Scientist: Which surface does this antibody Fv cover on its target, the mitochondrial ATP synthase delta subunit of Neurospora crassa?

The target sequence is: AEAVADKIKLSLSLPHQAIYKSQDVVQVNIPAVSGEMGVLANHVPSIEQLKPGLVEVIEESGSNKQYFLSGGFAVVQPGSKLSINAVEGYALEDFSAEAVRAQIAEAQKIVSGGGSQQDIAEAQVELEVLESLQAVLK

The starting binder is: VH: QVQLVQSGAEVKKPGASVKVSCKASGYSFETYDMHWVRQAPGQGLEWMGRIFILLDLTKYAPRLQDRVTMTRDTSTSTVYMELSSLRSEDTAVYYCARLDIKGINYWGQGTTVTVSS VL: DVVMTQSPLSLPVTLGQPASISCKSSQSLLDFNGINLLNWFQQRPGQSPRRLIYWGSNRDSGVPDRFSGSGSGTDFTLKISRVEAEDVGVYYCMQDLRLRYTFGQGTRLEIK

Computed backbone of the complex, before any changes:
């Protein structure tokens, strides 16, 4: 009889580093476009586009590690394997609520103060990411 | 404590390029914009542009946009400003400055760039 | 561009006396929340600028209470109630409501 997996092998890659390299973890929570989802061992295979938001990794130790990703893809594979490739990503502990509020205010100046259509469109993208980050900071 | 430490003075000839670094410490580097402001000898302050570090997005003063490039290296918490096709009127002290919710607040020590033939 | 106009450009002051610097913008600096996005900076000889006043009238941390800002919309004033020797330098107003962010020409304060 084949052993039943009770852990997920997580690979989490950012543009400049890999944070997890096929490492056993208990659960990973991801901000899929289809909805927030938790990935545990024996999850059905799927491919999910990630919206800006929190990836939460529950490690075997019981540690809860939180990463903010600005986007990317998550692939759940047979054999309790999860691969996440982020566009950009940062440990949540590296952010401050004050810093995020300052950047939101700056982006809002551009959106409300005019500028080219390109300037405004870029600021709206910035604002979307920053507001998602603000929502997950407590 | 917030610190912005800039690279040292540069002497350049017209037509060359200069790249000034600004190393940040004491705060969450990725979540703040970095601005560049210059000051020609005996003159006032001129805003050059900014980089939104989180998304690597830049906005430049229109007068400089064809010649200025701002980049960042998050692994070293460093921002770079490169100004190409230098002219004598680009002789100035170049400052990096960080914004807080109240506006521009923290300034680097300045980098003197001299352009002379 | 928003044009920031300071007056006077040169301000000799007797030690202990008040000083007043005017800053006018070519358009209102009130943002959508009713906040005046006007800053005052001090640049002592040989030093980087230091923020004194934000949002038109709020003193920054560590700024002595002899400095005060007032005004709204297009007309702003920085006052020093009693000028001290360490106040020598150039004072700039700056708007950060509209890109490109712009500074006044500077007011050079000197002790006579």
């Amino acid at each position: 009889a084949e052993a039943v997996a009770d852990k997920i092998k997580l690979s989490l890659s950012l543009p400049h580093q890999a944070i997890y390299k096929s490492q056993d973890v208990v659960q990973v929570n991801i901000p899929a476009v289809s909805g927030e989802m938790g990935v545990l061992a024996n999850h059905v295979p799927s491919i999910e586009q990630l919206k800006p938001g929190l990836v939460e990794v529950i490690e075997e130790s019981g540690s809860n590690k939180q990463y903010f990703l600005s986007g990317g893809f998550a692939v759940v594979q047979p054999g309790s394997k999860l691969s996440i490739n982020a566009v950009e990503g940062y440990a949540l502990e590296d952010f401050s609520a004050e810093a995020v509020r300052a950047q939101i205010a700056e982006a809002q100046k551009i959106v409300s103060g005019g500028g080219s259509q390109q300037d405004i469109a870029e600021a709206q993208v910035e604002l979307e990411v920053l507001e998602s980050l603000q929502a997950v900071l407590k | 404590q917030v610190q912005l430490v800039q690279s040292g003075a540069e002497v350049k000839k017209p037509g060359a390029s200069v790249k000034v670094s600004c190393k940040a410490s004491g705060y969450s580097f990725e979540t703040y914009d970095m601005h560049w402001v210059r000051q020609a000898p005996g003159q006032g302050l001129e805003w050059m542009g900014r980089i939104f570090i989180l998304l690597d997005l830049t906005k430049y003063a229109p007068r400089l946009q064809d010649r200025v490039t701002m980049t960042r290296d998050t692994s070293t918490s460093t921002v770079y400003m490169e100004l190409s096709s230098l002219r004598s009127e680009d002789t100035a002290v170049y400052y990096c400055a960080r914004l807080d919710i109240k506006g521009i607040n923290y300034w680097g020590q300045g980098t003197t760039v001299t352009v002379s033939s | 561009d928003v044009v920031m106009t300071q007056s006077p450009l040169s301000l000799p002051v007797t030690l202990g006396q008040p000083a007043s610097i005017s800053c006018k913008s070519s358009q209102s600096l009130l943002d959508f929340n009713g906040i005046n996005l006007l800053n005052w900076f001090q640049q002592r000889p040989g030093q980087s600028p230091r923020r004194l006043i934000y949002w038109g009238s709020n003193r920054d941390s560590g700024v002595p209470d002899r400095f005060s800002g007032s005004g709204s919309g297009t007309d702003f004033t920085l006052k020093i109630s009693r000028v001290e020797a360490e106040d020598v330098g150039v004072y700039y107003c700056m708007q950060d409501l509209r890109l490109r962010y712009t500074f006044g020409q500077g007011t050079r304060l000197e002790i006579k």

Colleague: The site runs along two helices and onto neighbouring strands and loops. Every structure and binding outcome here comes from prediction rather than measurement. Binder residues carry HC for heavy chain or LC for light chain, numbered sequentially along each; unlabelled residues are the target's. Each round is compared with the parent sequence, the best design so far.

Scientist: What is your verdict on HC I101M: a help, a hindrance, or neither for binding?

Colleague: Neither, by the prediction, so the parent sequence stays. This exchanges one hydrophobic side chain for another in CDR-H3. Neither version is placed reliably on the target, so there are no contacts to compare.

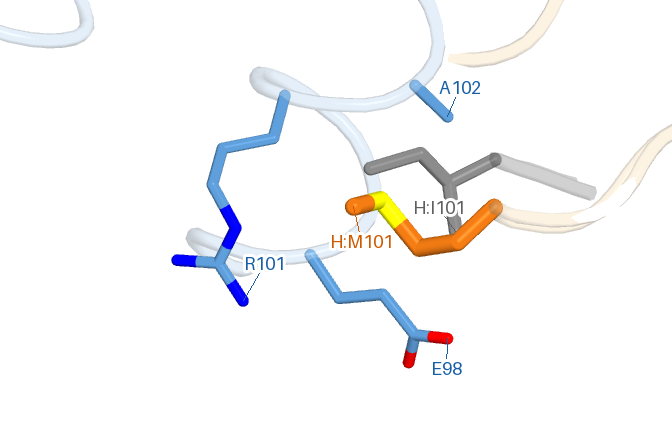
HC I101M with target E98, R101 and A102; close-ups show the old side chain gray, the new one orange and target residues blue. Dashes in these pictures mark polar contacts in a single prediction; the discussion ignores those that don't recur across predictions.

Scientist: Evaluate the effect of HC D33L/F52H/I101L on affinity.

Colleague: Predicted affinity probably decreases. CDR-H1 loses a charge, CDR-H2 gets a more polar ring and CDR-H3 a differently branched side chain, but the docking is too uncertain to show which matters.

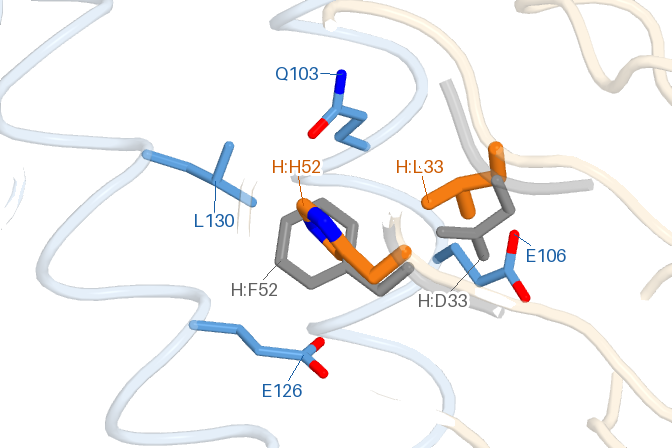
HC F52H/D33L with target Q103, E106, E126 and L130.

Scientist: Tell me what HC S28Y/D33T/I101F does to affinity.

Colleague: It probably lowers it, in the model. Adding rings to CDR-H1 and CDR-H3 while removing an acid still leaves the binder without a settled position.

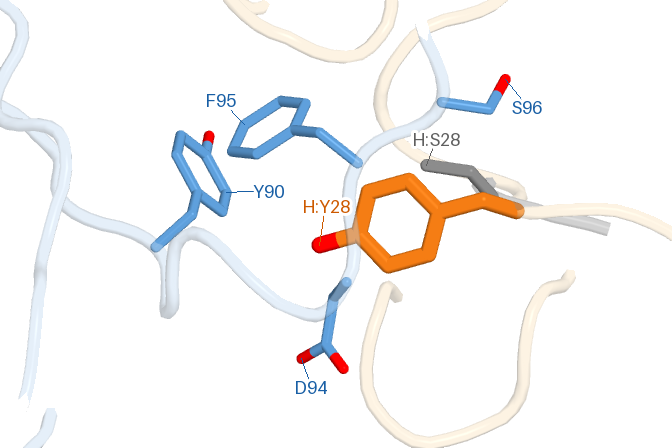
HC S28Y with target Y90, D94, F95 and S96.

Scientist: Is HC L57I/I101Y a help, a hindrance, or neither?

Colleague: A predicted hindrance. A branch moves nearer the backbone in CDR-H2 and a tyrosine enters CDR-H3, with no trustworthy contacts to explain the decline.

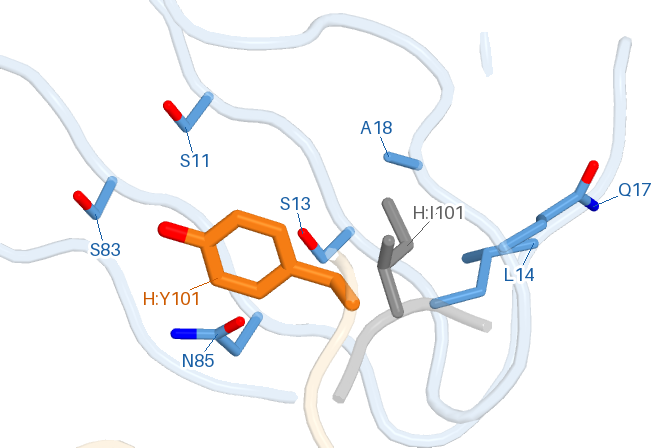
HC I101Y, the old binder overlaid on the new pose, with target S11, S13, L14, Q17, A18, S83 and N85.

Scientist: How do you evaluate HC L54P/I101W with LC F32N?

Colleague: Computed affinity decreases. Proline constrains the CDR-H2 backbone, tryptophan enlarges CDR-H3 and CDR-L1 loses a ring. Any could be costly, but the placement remains uncertain. The starting design is still the parent sequence.

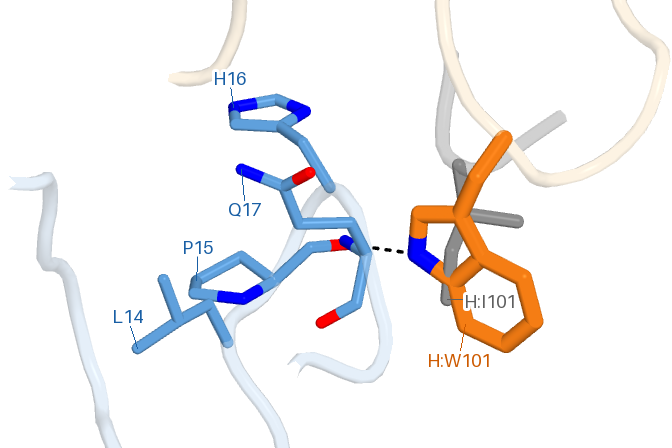
HC I101W, the old binder overlaid on the new pose, with target L14, P15, H16 and Q17.

Scientist: What does HC K102F do to affinity?

Colleague: It raises predicted affinity greatly and gives a new parent sequence. The binder now docks in a defined way, yet this CDR-H3 phenylalanine makes no consistent target contact, so direct contacts don't explain the gain. Perhaps removing lysine eases the approach to a helix carrying positive R101 and K109, or the ring steadies the loop.

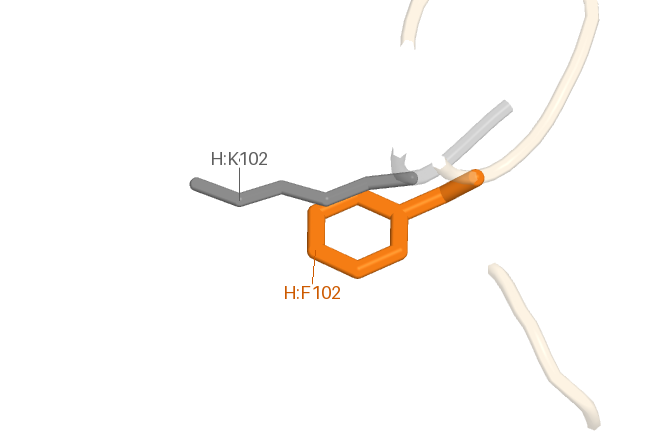
HC K102F, with no target residue near enough to draw.

Scientist: Could you give me your verdict on HC L57I alone?

Colleague: Probably a hindrance to predicted binding, so it is set aside. The CDR-H2 leucine grazes E126, and isoleucine grazes both E122 and E126. Elsewhere, HC R72 loses its salt bridge to E88, and LC L99 loses its backbone hydrogen bond to G114 and its packing against D119. That suggests a shift in how the whole binder sits.

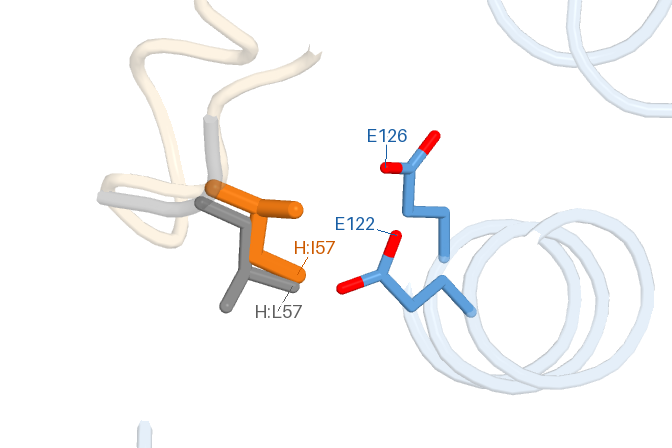
HC L57I with target E122 and E126.

Scientist: Evaluate HC I101Y together with LC L99Y.

Colleague: Modelled affinity decreases sharply. In the parent sequence, HC I101 rests against R101 and A102, while LC L99, in CDR-L3, meets I110 and D119 and bonds backbone to backbone with G114. With the two tyrosines, reliable docking disappears, and neither can be blamed separately.

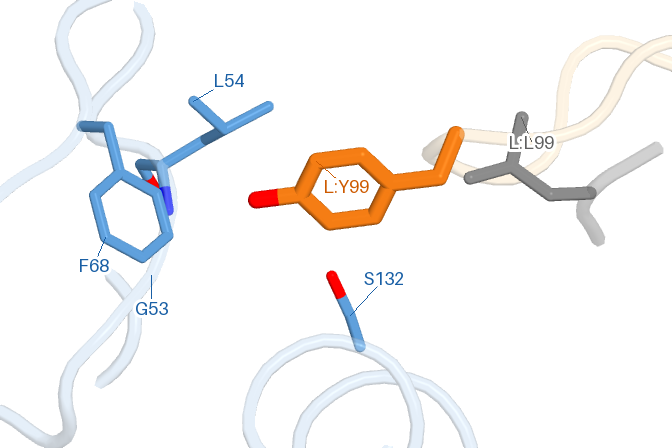
LC L99Y, the old binder overlaid on the new pose, with target G53, L54, F68 and S132.

Scientist: Tell me what HC E30L/T31E with LC D96E does.

Colleague: It lowers predicted affinity greatly, leaving no dependable placement. Beforehand, HC E30 lies against Y90, HC T31 fits against F95, A99 and V100, and LC D96 holds K109 by a salt bridge and a backbone hydrogen bond. A charge facing that hydrophobic trio is a plausible cost, although the longer LC acid or the new HC leucine could contribute.

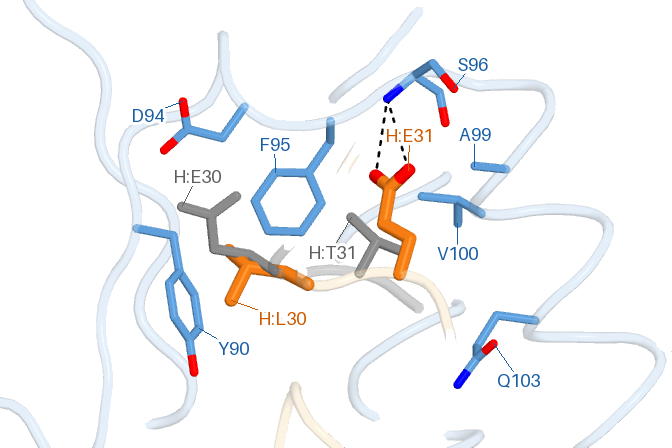
HC T31E/E30L with target Y90, D94, F95, S96, A99, V100 and Q103.

Scientist: Does HC E30I/L57I help, hinder, or do neither?

Colleague: It helps predicted binding, and both substitutions join the parent sequence. HC E30 sits close to the similarly charged D94; isoleucine removes that charge, keeps Y90 and adds F95. HC I57 now packs against E122 and E126, and HC L54 gains F68, though HC D33 loosens its hold on Q103. Since HC L57I alone is probably unfavourable, I infer that HC E30I drives the gain, possibly in cooperation with it.

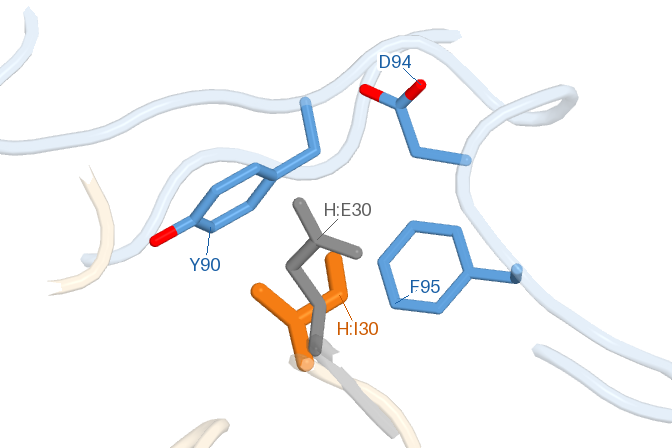
HC E30I with target Y90, D94 and F95.

Scientist: What is the effect of HC D33H/I101F with LC F32S?

Colleague: No discernible effect on computed affinity. HC H33 hydrogen-bonds to Q103 and E126, where aspartate only brushes Q103. HC F101 reaches K109 as well as A105, and LC S32 replaces packing against S112 with a hydrogen bond. Lost contacts, HC L54 with F68 and HC I57 with E126, may offset these additions.

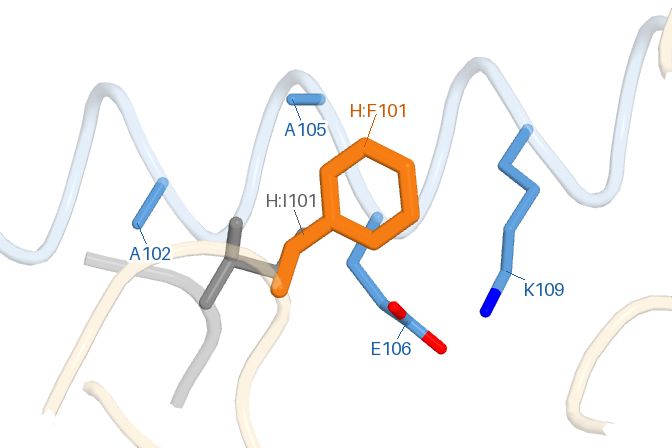
HC I101F with target A102, A105, E106 and K109.

Scientist: What does HC K59H with LC Y101D do to affinity?

Colleague: It leaves it about unchanged, in the prediction. HC K59, in CDR-H2, trades salt bridges with D119 and E122 for a histidine hydrogen bond to E122. The LC substitution gives up faint contact with E106 and K109. The bridges may be worth little, or new CDR-H1 contacts with D94 and S96 may compensate.

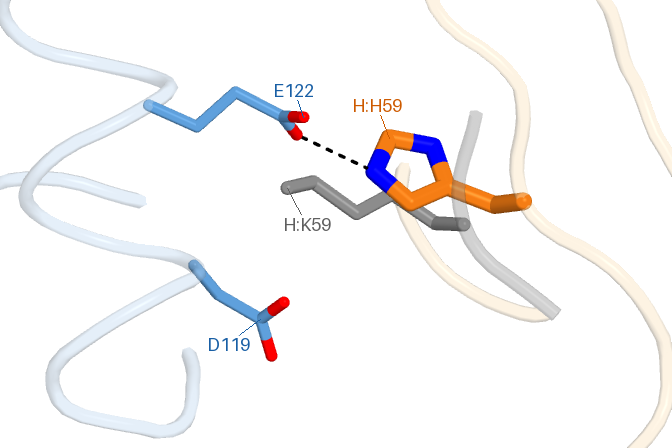
HC K59H with target D119 and E122.

Scientist: What is your verdict on HC I101Y with LC L99Y in the current parent sequence?

Colleague: Neither help nor hindrance is predicted. HC Y101 skims A102 instead of packing against A105. LC Y99 keeps I110 and D119, but hydrogen-bonds to E126 rather than the G114 backbone. This same pair fares far worse without HC E30I/L57I, which suggests that a better-anchored binder can accommodate it.

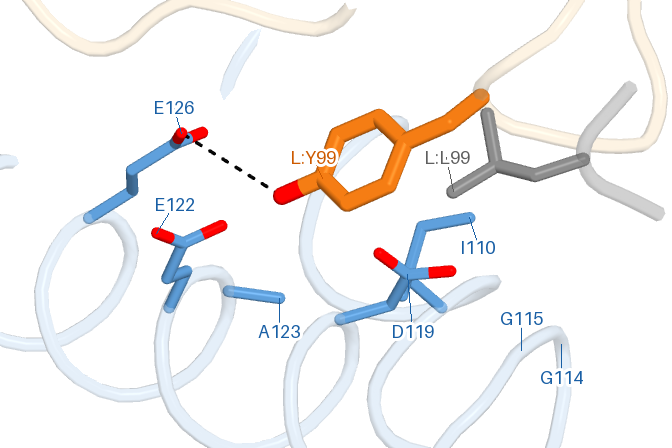
LC L99Y with target I110, G114, G115, D119, E122, A123 and E126.

Scientist: Evaluate the effect of HC D33T/L54Y.

Colleague: Predicted affinity decreases. HC T33 turns a light touch on Q103 into hydrogen bonds with Q103 and E106. HC Y54 keeps leucine's partners, F68, Y90 and F95, adds S70, E88 and V129, and bonds to the target backbone. These richer contacts don't explain the loss. Fitting a larger, more polar group among those rings might carry a cost, but the two substitutions aren't separated.

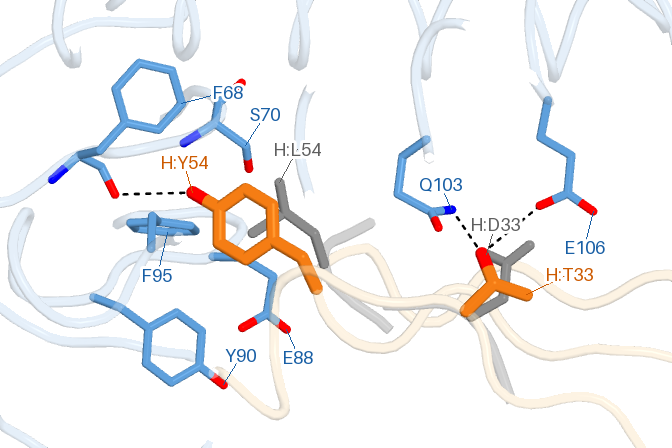
HC L54Y/D33T with target F68, S70, E88, Y90, F95, Q103 and E106.

Scientist: Tell me what HC T31M/L54V does to affinity.

Colleague: It lowers modelled affinity greatly. The shorter HC V54 keeps F68 but loses Y90 and F95, while HC M31 exchanges V100 for L133. HC L55 also leaves V129, and the bridge from HC R72 to E88 breaks. Valine may underfill the aromatic patch, methionine may be too long beside it, or both.

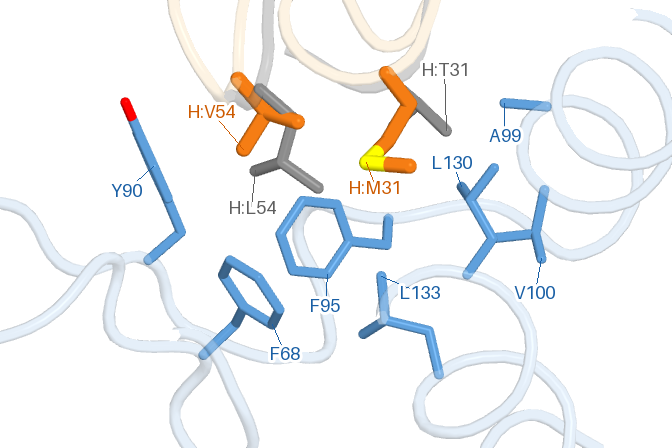
HC T31M/L54V with target F68, Y90, F95, A99, V100, L130 and L133.

Scientist: Would you call HC Y32Q a help or a hindrance?

Colleague: Neither, really, as computed. Glutamine keeps this CDR-H1 position against A99 and adds a hydrogen bond to Q103, while HC L54 loses Y90. The tyrosine ring appears dispensable, but the parent sequence stays.

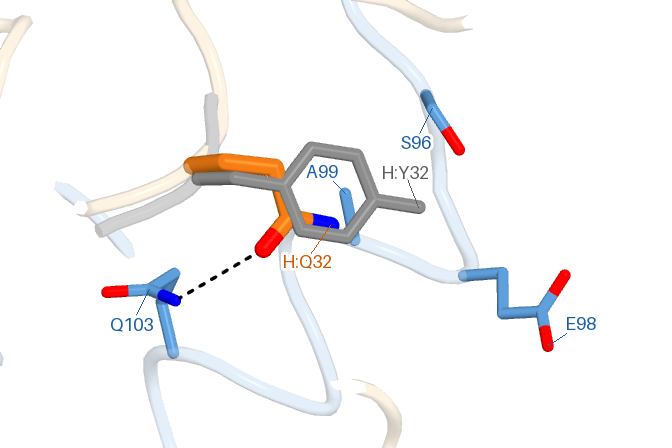
HC Y32Q with target S96, E98, A99 and Q103.

Scientist: How does HC T31V/I101L with LC L37F affect affinity?

Colleague: Predicted affinity increases, and all three enter the parent sequence. HC V31 replaces threonine's hydroxyl with a methyl, keeping F95, A99 and V100 and adding Q103. That plausibly suits a mostly hydrophobic spot without adding bulk. HC L101 only brushes R101, A102 and A105, where isoleucine packs against A105. LC F37, in CDR-L1, lies against K109 as leucine does, and HC D33 regains its hold on Q103. No single substitution can take the credit.

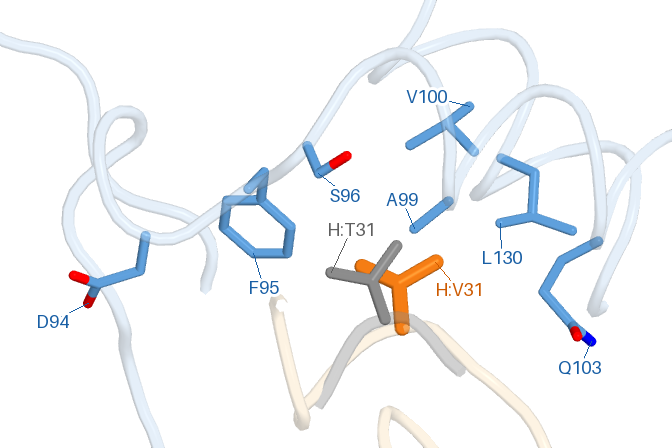
HC T31V with target D94, F95, S96, A99, V100, Q103 and L130.

Scientist: What does HC S28H do to affinity?

Colleague: It leaves expected affinity about the same. Serine's hydrogen bond to the D94 backbone gives way to histidine packing against F95 and S96. Farther off, HC R72 gains a hydrogen bond to Y90 and HC K59 loses D119. It looks like an even trade and isn't kept.

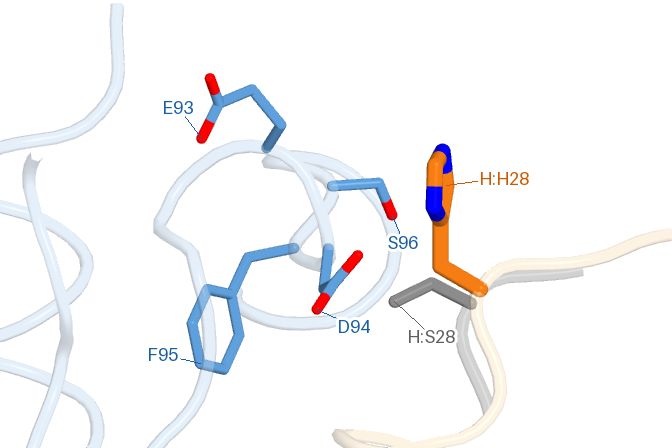
HC S28H with target E93, D94, F95 and S96.

Scientist: Could you give me your verdict on HC I30T/V31L with LC F32D?

Colleague: Neither a help nor a hindrance, in the model. HC T30 keeps Y90 but loses F95, HC L31 retains F95, A99 and V100 without Q103, and LC D32 lets go of S112. Both HC positions stay uncharged, which may be why the set is tolerated.

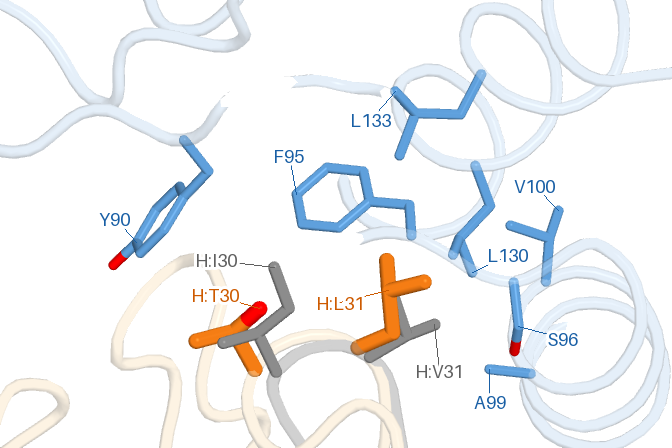
HC V31L/I30T with target Y90, F95, S96, A99, V100, L130 and L133.

Scientist: Which design ranks highest overall?

Colleague: The one carrying HC E30I/T31V/L57I/I101L/K102F and LC L37F. Its predicted binding is far better than the starting design's, with moderate confidence in the interface.

Its sequence is: VH: QVQLVQSGAEVKKPGASVKVSCKASGYSFIVYDMHWVRQAPGQGLEWMGRIFILLDITKYAPRLQDRVTMTRDTSTSTVYMELSSLRSEDTAVYYCARLDLFGINYWGQGTTVTVSS VL: DVVMTQSPLSLPVTLGQPASISCKSSQSLLDFNGINFLNWFQQRPGQSPRRLIYWGSNRDSGVPDRFSGSGSGTDFTLKISRVEAEDVGVYYCMQDLRLRYTFGQGTRLEIK

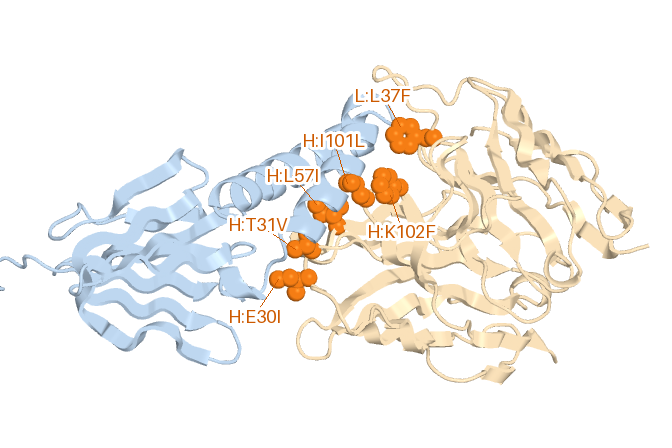
The whole final complex, target pale blue and binder pale orange, with side chains that differ from the start as orange spheres.

Scientist: So what does this target want from a binder?

Colleague: The predictions favor medium-sized aliphatic side chains over its hydrophobic patch: HC I30 against Y90 and F95, HC V31 against F95, A99 and V100, and HC L54 among F68, Y90 and F95. HC F52, HC L55 and HC I57 extend that packing along the helix bearing E126. They also strongly favor phenylalanine over lysine at HC 102, though no lasting contact explains it.

Polar partners surround the patch in the model: HC D33 with Q103, HC R50 with E126, framework HC R72 with E88, and LC D96 with K109. LC F37 and LC L99 cover K109 and I110. Some salt bridges can go without a net predicted cost, and HC 28 and HC 32 each accept another side chain.

The predictions argue against an acid at HC 30 or HC 31, and against proline, valine or tyrosine at HC 54, although these warnings rest on combined substitutions. No variant with an aromatic residue at HC 101 improves on its parent sequence. Overall, they favor matching size and polarity to the surface over simply adding contacts.